The target is lactoylglutathione lyase from Pseudomonadota: MNTEITSSNTPHAILYTMVRVKDLDRSLRFYCDALGMQEMRRETFADAKFTLVFVGYANSSALIELTYNWGDNSYSHGTGYGHIALEVQNIQQVCNHLSEFGIKIVRAPGPMKMAPDETAEREIIAFIEDPDGYKIELIQAP

The starting binder is an antibody Fv: VH: QVQLVQSGAEVKKPGSSVKVSCKASGGSFGSYPIHWVRQAPGQGLEWIGRINPVFDTTNYNQKFKGRATITADKSTSTAYMELSSLRSEDTAVYYCARVIATKDYAKYYWGQGTLVTVSS VL: QIQLTQSPSSLSASVGDRVTITCSASSSIVSVYWYQQKPGKAPKAWIYYTSNLESGVPSRFSGSGSGTDYTLTISSLQPEDFATYYCQQIYSNELTFGGGTKVEIK

Predicted complex (target, then binder):
Amino acid sequence: MNTEITSSNTPHAILYTMVRVKDLDRSLRFYCDALGMQEMRRETFADAKFTLVFVGYANSSALIELTYNWGDNSYSHGTGYGHIALEVQNIQQVCNHLSEFGIKIVRAPGPMKMAPDETAEREIIAFIEDPDGYKIELIQAP
Amino acid sequence: QVQLVQSGAEVKKPGSSVKVSCKASGGSFGSYPIHWVRQAPGQGLEWIGRINPVFDTTNYNQKFKGRATITADKSTSTAYMELSSLRSEDTAVYYCARVIATKDYAKYYWGQGTLVTVSS
Amino acid sequence: QIQLTQSPSSLSASVGDRVTITCSASSSIVSVYWYQQKPGKAPKAWIYYTSNLESGVPSRFSGSGSGTDYTLTISSLQPEDFATYYCQQIYSNELTFGGGTKVEIK
């Protein structure tokens, strides 16, 4: 961060994106064990009966907040929810490995059907689904 | 050292059902799937389906969809495969196989097999 | 769905021969697993992730390949190597197996 040009009049970073999860341990096995993220922070609010866990990669400041409301809950994602995107070095190898974990591959790796213009290379993408049904896009690094 | 112990051999009549069990020991039941594979006498290996009980995901070979049901009980570290509407062609040894994956590899660990004989 | 074609389906060979078994995929895959199976026995994991030998597998065995073409090689066949060998892969949560290659004594 360059503090010499930072304005106090606007925000300066995106910290995390939050998703609600039904089962915290299940989500941590997905994001940490299968996707290789680390638990960065955990906050338990016993009076309000919820727990927050922040996961991410060690070499990135971008986090996902996993919000666990205690008890049995169900959530709808609505029609406006999109997805979170993760960068991968070899999408075929990653998807193959995630299949070994039994993670749902909802769109097999391959080029996008569309490109921004006729000369642009198509991004190589895949989609997976987390345990709560949140879609995650995998994008192969250039 | 992962061990999978399957239930004993079964003899069934056509039209009935069979449920084979597969108990995992020597490790966590974990995030890793359990696959079911069968082998008819003199034939090759045929994948039936799999379950990951932690992620609540299942997949079935289309050939068995509607007849095969794969479930798991995390408290006993046991997976089950039930095959209904049995025919003589379903006579086979049924295997379970557990995957253990790390960031570098995945390995398959097989149960001893369960012979299911379907005869009138 | 990915189809795996093993070749040959059977072969006869003498102790000491070099044996090569192929496993061809209908489209590009990441890796294969190899299994050894003797009559009346469960398949034994033999090679994982294309080229890695399972514990206890003799060094005369090797695996290689990429894309659509994979091989298992036995550099000098021994009496205990007479068995059926299967390749296997996973793609989009689905396993498929090759049809097997039976290695018999000449």
């Amino acid at each position: 961060m360059n503090t010499e040009i930072t304005s106090s009049n606007t925000p300066h970073a995106i910290l995390y994106t939050m998703v609600r999860v039904k089962d915290l341990d299940r989500s941590l096995r997905f994001y940490c064990d299968a996707l290789g993220m680390q638990e960065m922070r955990r906050e338990t609010f016993a009076d309000a009966k919820f727990t927050l866990v922040f996961v991410g990669y060690a070499n990135s400041s971008a986090l996902i907040e996993l919000t666990y409301n205690w008890g049995d809950n169900s959530y709808s994602h609505g029609t406006g929810y999109g997805h979170i995107a993760l960068e991968v070095q070899n999408i075929q190898q990653v998807c193959n490995h995630l299949s070994e974990f039994g993670i749902k591959i909802v769109r097999a790796p391959g080029p996008m059907k569309m490109a921004p213009d006729e000369t642009a290379e198509r991004e190589i993408i895949a989609f997976i689904e987390d345990p709560d049904g949140y879609k995650i896009e995998l994008i192969q690094a250039p | 050292q992962v061990q999978l112990v399957q239930s004993g051999a079964e003899v069934k009549k056509p039209g009935s059902s069979v449920k084979v069990s597969c108990k995992a020991s020597g490790g966590s039941f974990g995030s890793y799937p359990i696959h079911w594979v069968r082998q008819a006498p003199g034939q090759g290996l045929e994948w039936i389906g799999r379950i990951n009980p932690v992620f609540d995901t299942t997949n079935y070979n289309q050939k068995f969809k509607g007849r095969a049901t794969i479930t798991a009980d995390k408290s006993t570290s046991t997976a089950y495969m039930e095959l209904s509407s049995l025919r003589s062609e379903d006579t086979a040894v049924y295997y379970c196989a557990r995957v253990i994956a790390t960031k570098d590899y995945a390995k398959y660990y097989w149960g001893q097999g369960t012979l299911v004989t379907v005869s009138s | 769905q990915i189809q795996l074609t093993q070749s040959p389906s059977s072969l006869s060979a003498s102790v000491g021969d070099r044996v090569t078994i192929t496993c061809s995929a209908s489209s590009s895959i990441v890796s294969v697993y190899w299994y050894q199976q003797k009559p009346g026995k469960a398949p034994k994991a033999w090679i994982y992730y294309t080229s890695n030998l399972e514990s206890g597998v003799p060094s005369r065995f090797s695996g290689s390949g990429s894309g659509t073409d994979y091989t298992l090689t036995i550099s000098s066949l021994q009496p205990e190597d007479f068995a059926t060998y299967y390749c296997q892969q996973i793609y989009s949560n689905e396993l498929t197996f090759g049809g097997g290659t039976k290695v018999e004594i000449k």

The site centers on two helical stretches of the target, R26 to D33 and Q92 to F101, and the loop beginning at G102. The heavy chain (HC) covers R26, R29, F101 and G102, the light chain (LC) lies along Q92 to S99, and both reach E100.

Binder residues always carry HC or LC, and unlabelled residues are the target's. Numbering runs sequentially along each chain. All structures and binding effects described here are computed, not measured.

## Mutant 1: HC T102Q and LC S92I

Q: HC T102 hydrogen-bonds to H97 through its backbone, while LC S92 only grazes S99 and I105. What do HC T102Q and LC S92I do together?

A: The mutant scores level with the start, which remains the running best. LC I92 rests against I105 and P109, and HC S31 gains a bond to D33, but HC Q102 loses the H97 bond. Gains and losses may cancel.

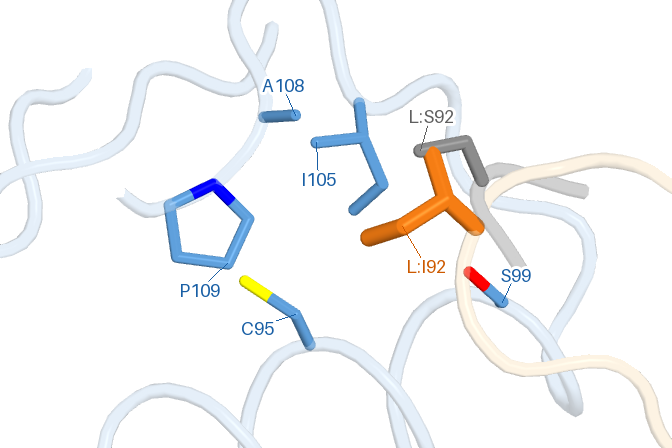
LC S92I near S99, I105 and P109, with the old side chain gray, the new one orange and target residues blue. Dashes in these pictures mark polar contacts in a single prediction; the text follows the consensus of the predictions, so the two can differ.

## Mutant 2: HC S31D and HC Y108N

Q: HC S31 brushes R29, and HC Y108 both lies against E100 and hydrogen-bonds to it. How do HC S31D and HC Y108N fare?

A: They come out far behind in the prediction and are dropped. HC D31 forms a salt bridge with R29, but HC N108 has no lasting hold on the target. Asparagine is probably too short to reach E100, though neither edit is tested alone.

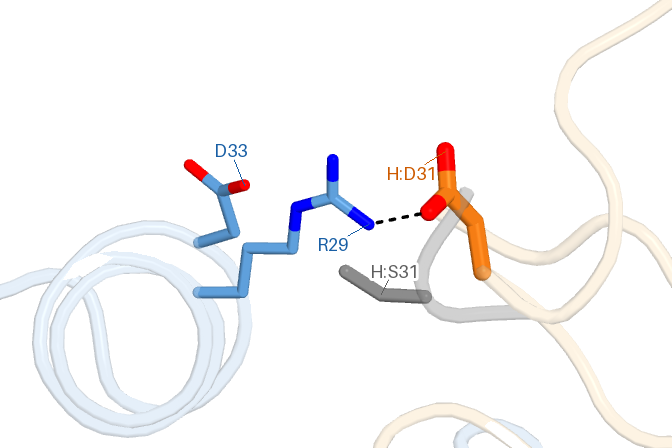
HC S31D beside R29 and D33.

## Mutant 3: HC P33V

Q: HC P33, in CDR-H1, sits against F101. What does HC P33V change?

A: It is expected to help, and this mutant becomes the running best. Valine keeps the F101 contact, while LC S92 gains a backbone hydrogen bond to S99 and LC N93 settles against S99 and G102. Replacing the rigid proline may let the whole Fv seat more closely.

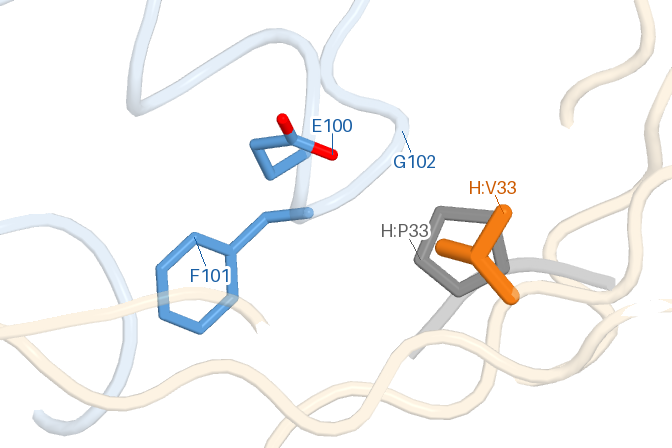
HC P33V with E100, F101 and G102.

## Mutant 4: HC F55E and LC Y49T

Q: HC F55 nestles among R29, F30, I103 and P131, and LC Y49 hydrogen-bonds to H97. What follows from HC F55E and LC Y49T?

A: The mutant is much less likely to bind, by the model, so neither edit stays. HC E55 keeps only P131, LC T49 lets go of H97, and HC V33 and HC N52 lose F101. Putting a charge in a largely hydrophobic patch is a plausible cause, but the missing tyrosine may share the blame.

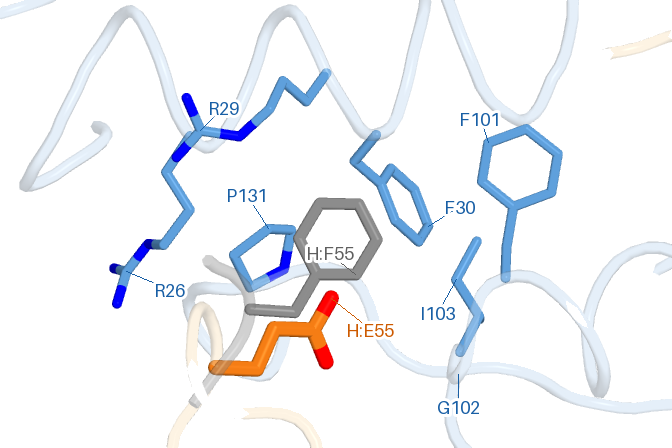
HC F55E among R29, F30, I103 and P131.

## Mutant 5: LC N93D

Q: LC N93 touches S99 and G102, bonds to S99 through its own backbone, and hydrogen-bonds to the backbone of I103. Does LC N93D make a difference?

A: It scores below the running best and is set aside. LC D93 retains just the backbone bond to S99, and LC S92 loses its own. Aspartate has asparagine's shape but lacks its side-chain hydrogen-bond donor, which the I103 backbone probably needs.

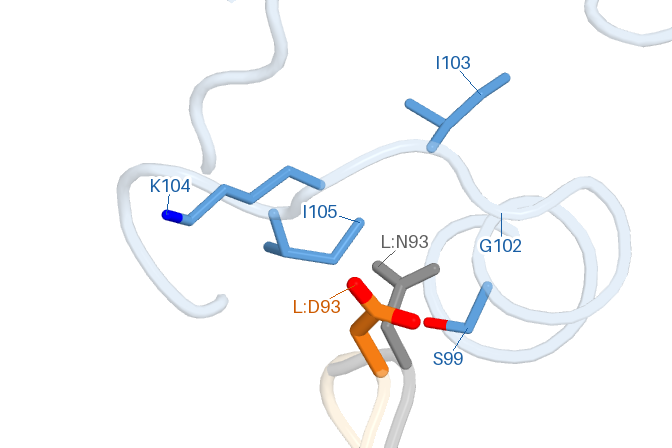
LC N93D next to S99, G102 and I103.

## Mutant 6: HC K103R

Q: HC K103, in CDR-H3, makes only glancing contact with H97. What is the effect of HC K103R?

A: The prediction hardly moves, and lysine stays. Arginine hydrogen-bonds to the C32 backbone, leans on G36 and bonds to H97 through its own backbone. These added contacts do not explain the flat result.

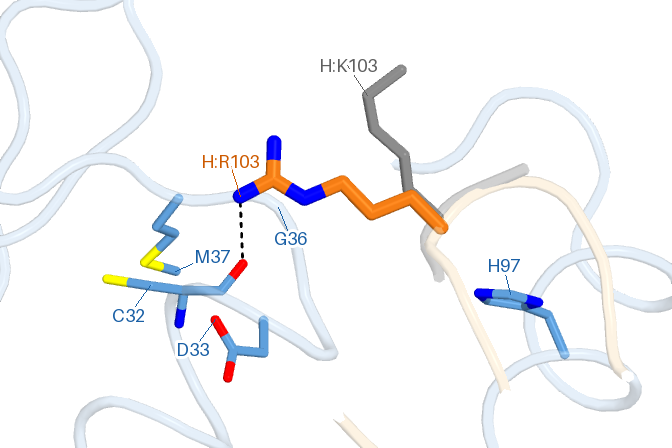
HC K103R with C32, G36 and H97.

## Mutant 7: HC S31L and HC V33W

Q: In the running best, HC S31 and HC V33 both touch F101. What happens with HC S31L and HC V33W?

A: The pair is expected to hurt badly and is discarded. The model cannot place the binder reliably, so there are no trustworthy new contacts to read. Tryptophan may be too bulky for a spot that accepts proline and valine, although the leucine could also contribute.

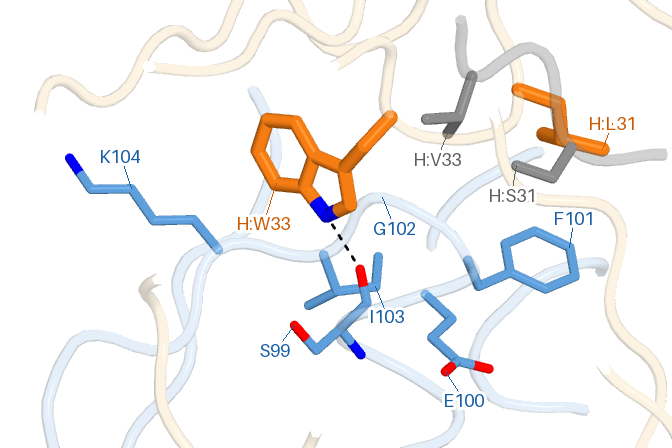
HC V33W and HC S31L with the target's S99 to K104.

## Mutant 8: LC V30I

Q: LC V30, in CDR-L1, lies across Q92, Q93 and N96. How does LC V30I compare?

A: It comes out about even in the prediction and is not kept. Isoleucine meets the same residues, suggesting that this polar helix face offers little for an extra carbon to fill.

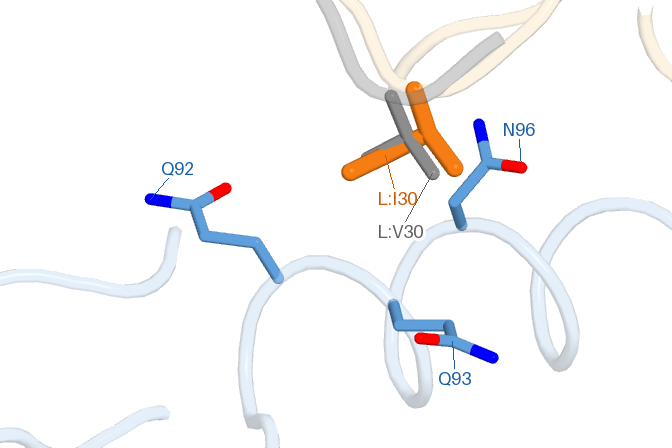
LC V30I against Q92, Q93 and N96.

## Mutant 9: HC Y32N and LC S92N

Q: HC Y32 touches F101 in the starting design but has no consistent partner in the running best. LC S92 bonds to S99 through its backbone. Where do HC Y32N and LC S92N lead?

A: This mutant comes out ahead in the prediction, and both edits join the running best. HC N32 also lacks a consistent partner, and LC N92 keeps the same backbone bond. The contacts leave the gain unexplained, and neither edit can be credited alone.

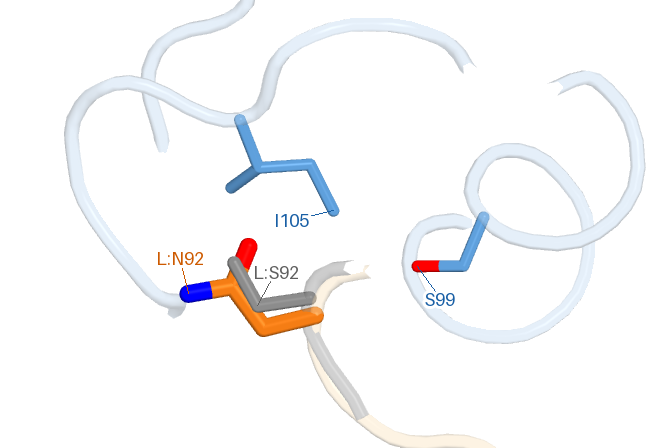
LC S92N near S99 and I105.

## Mutant 10: HC V54L

Q: HC V54, in CDR-H2, rests on R26. What does the model make of HC V54L?

A: The mutant is more likely to bind, by the model, and takes over as the running best. Leucine reaches both R26 and R29. HC S31 now touches R29 and bonds to it through its backbone, while HC F55 adds F101. The longer side chain likely covers more of the arginines' nonpolar stems.

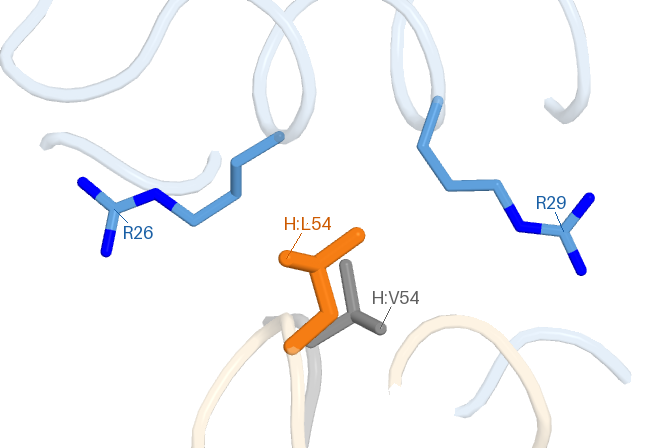
HC V54L beside R26 and R29.

## Mutant 11: HC K103R in a new setting

Q: HC K103 now touches G36, and its backbone hydrogen-bonds to H97 and to the D33 backbone. What does HC K103R do here?

A: It scores about the same as the running best, which stands. Arginine bonds to the backbones of C32, G36 and M37 and keeps the G36 and H97 contacts, but the D33 bond goes. The new bonds may only repay that loss and the cost of shedding water.

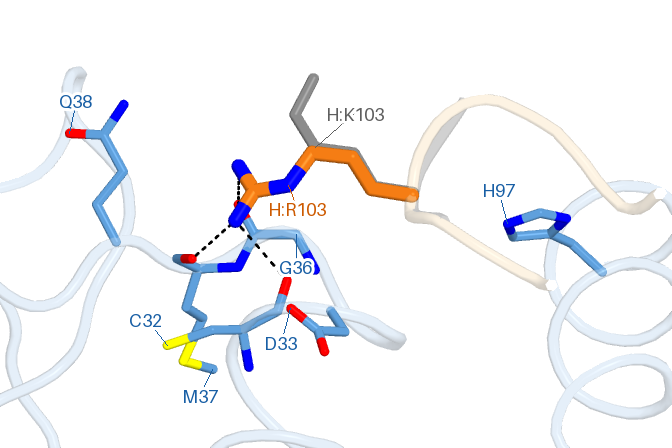
HC K103R with C32, D33, G36, M37 and H97.

## Mutant 12: HC A101P

Q: HC A101 sits against the target's F101 and bonds to R29 through its backbone. How does HC A101P turn out?

A: It scores far below the running best and is rejected. Proline still touches F101, but the R29 bond disappears. HC S31 also loses R29, and HC K103 loses its bond to D33. Proline's ring probably forces CDR-H3 into a shape that fits this helix poorly.

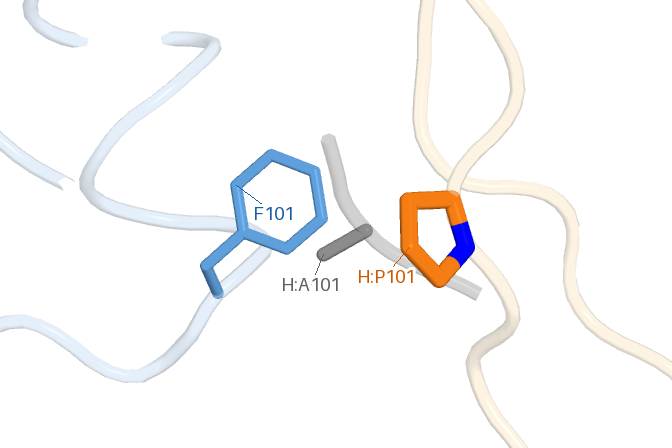
HC A101P near F101, with the old binder laid onto the new pose.

## Mutant 13: HC T57Q

Q: HC T57 hydrogen-bonds to the backbone of G102. What comes of HC T57Q?

A: The prediction puts it far behind, so threonine stays. Glutamine merely skims G102, I103, K104 and E129 without making the bond. HC F55 loses F101, and HC K103 loses its D33 bond. The spacing seems to suit a short hydroxyl side chain, which a longer amide overshoots.

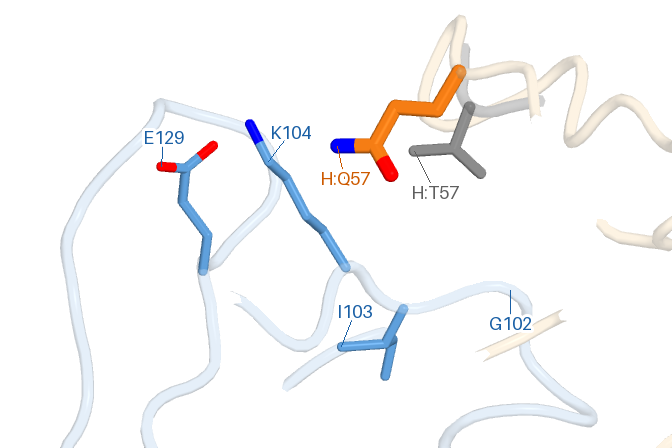
HC T57Q with G102, I103, K104 and E129.

## Mutant 14: HC D104S

Q: HC D104 is only just within reach of H97. Does HC D104S matter?

A: Predicted binding is essentially unchanged, and the edit is not carried forward. Serine makes equally faint contact, so this side chain probably contributes little to the interface.

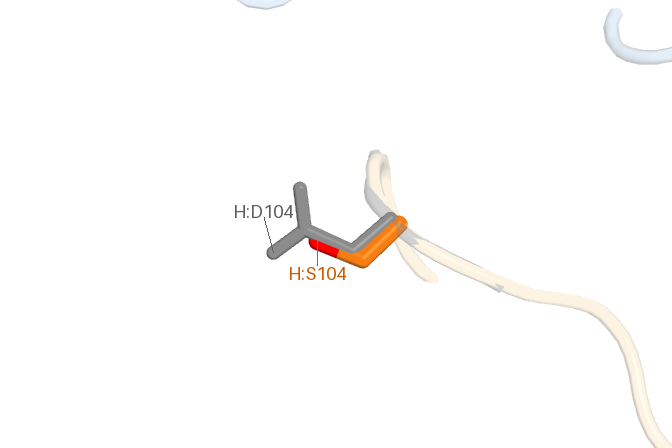
HC D104S, with no target residue close enough to draw.

## What this target wants

The overall best is mutant 10, which carries HC Y32N, HC P33V, HC V54L and LC S92N: VH: QVQLVQSGAEVKKPGSSVKVSCKASGGSFGSNVIHWVRQAPGQGLEWIGRINPLFDTTNYNQKFKGRATITADKSTSTAYMELSSLRSEDTAVYYCARVIATKDYAKYYWGQGTLVTVSS VL: QIQLTQSPSSLSASVGDRVTITCSASSSIVSVYWYQQKPGKAPKAWIYYTSNLESGVPSRFSGSGSGTDYTLTISSLQPEDFATYYCQQIYNNELTFGGGTKVEIK

It comes out far ahead of the start in the prediction, with a confidently modelled interface in which HC N32 also hydrogen-bonds to R29.

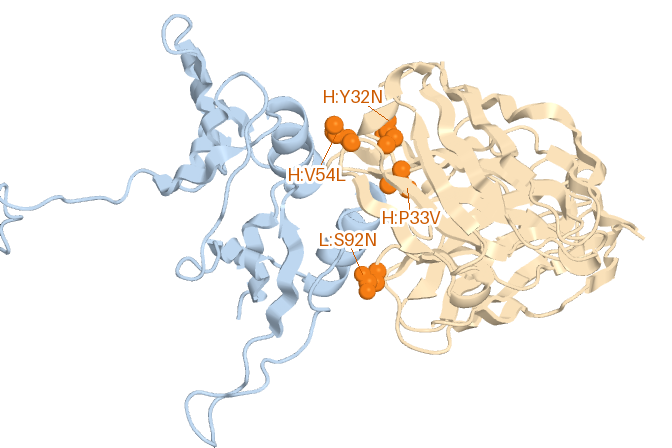
The final complex, with the target pale blue, the binder pale orange and side chains that differ from the start as orange spheres.

The predictions favor well-sized hydrophobic side chains around F101 and the neighboring arginines: valine at HC 33, leucine at HC 54 and, probably, phenylalanine at HC 55. Along the backbone of G102 and I103, they favor short, neutral hydrogen-bond donors, namely HC T57 and LC N93. E100 appears to want tyrosine partners, though HC Y108 is changed only in a pair and LC Y33 is untested. Alanine at HC 101 suits a backbone that reaches R29.

The predictions argue against proline at HC 101, glutamine at HC 57 and aspartate at LC 93. Paired edits also cast doubt on charge at HC 55, great bulk at HC 33 and a short side chain at HC 108. The edits tried at LC 30, HC 103 and HC 104 make little predicted difference, even where they add contacts. Overall, the model favors modest changes in fit that preserve the contacts from S99 to I103 and around R29.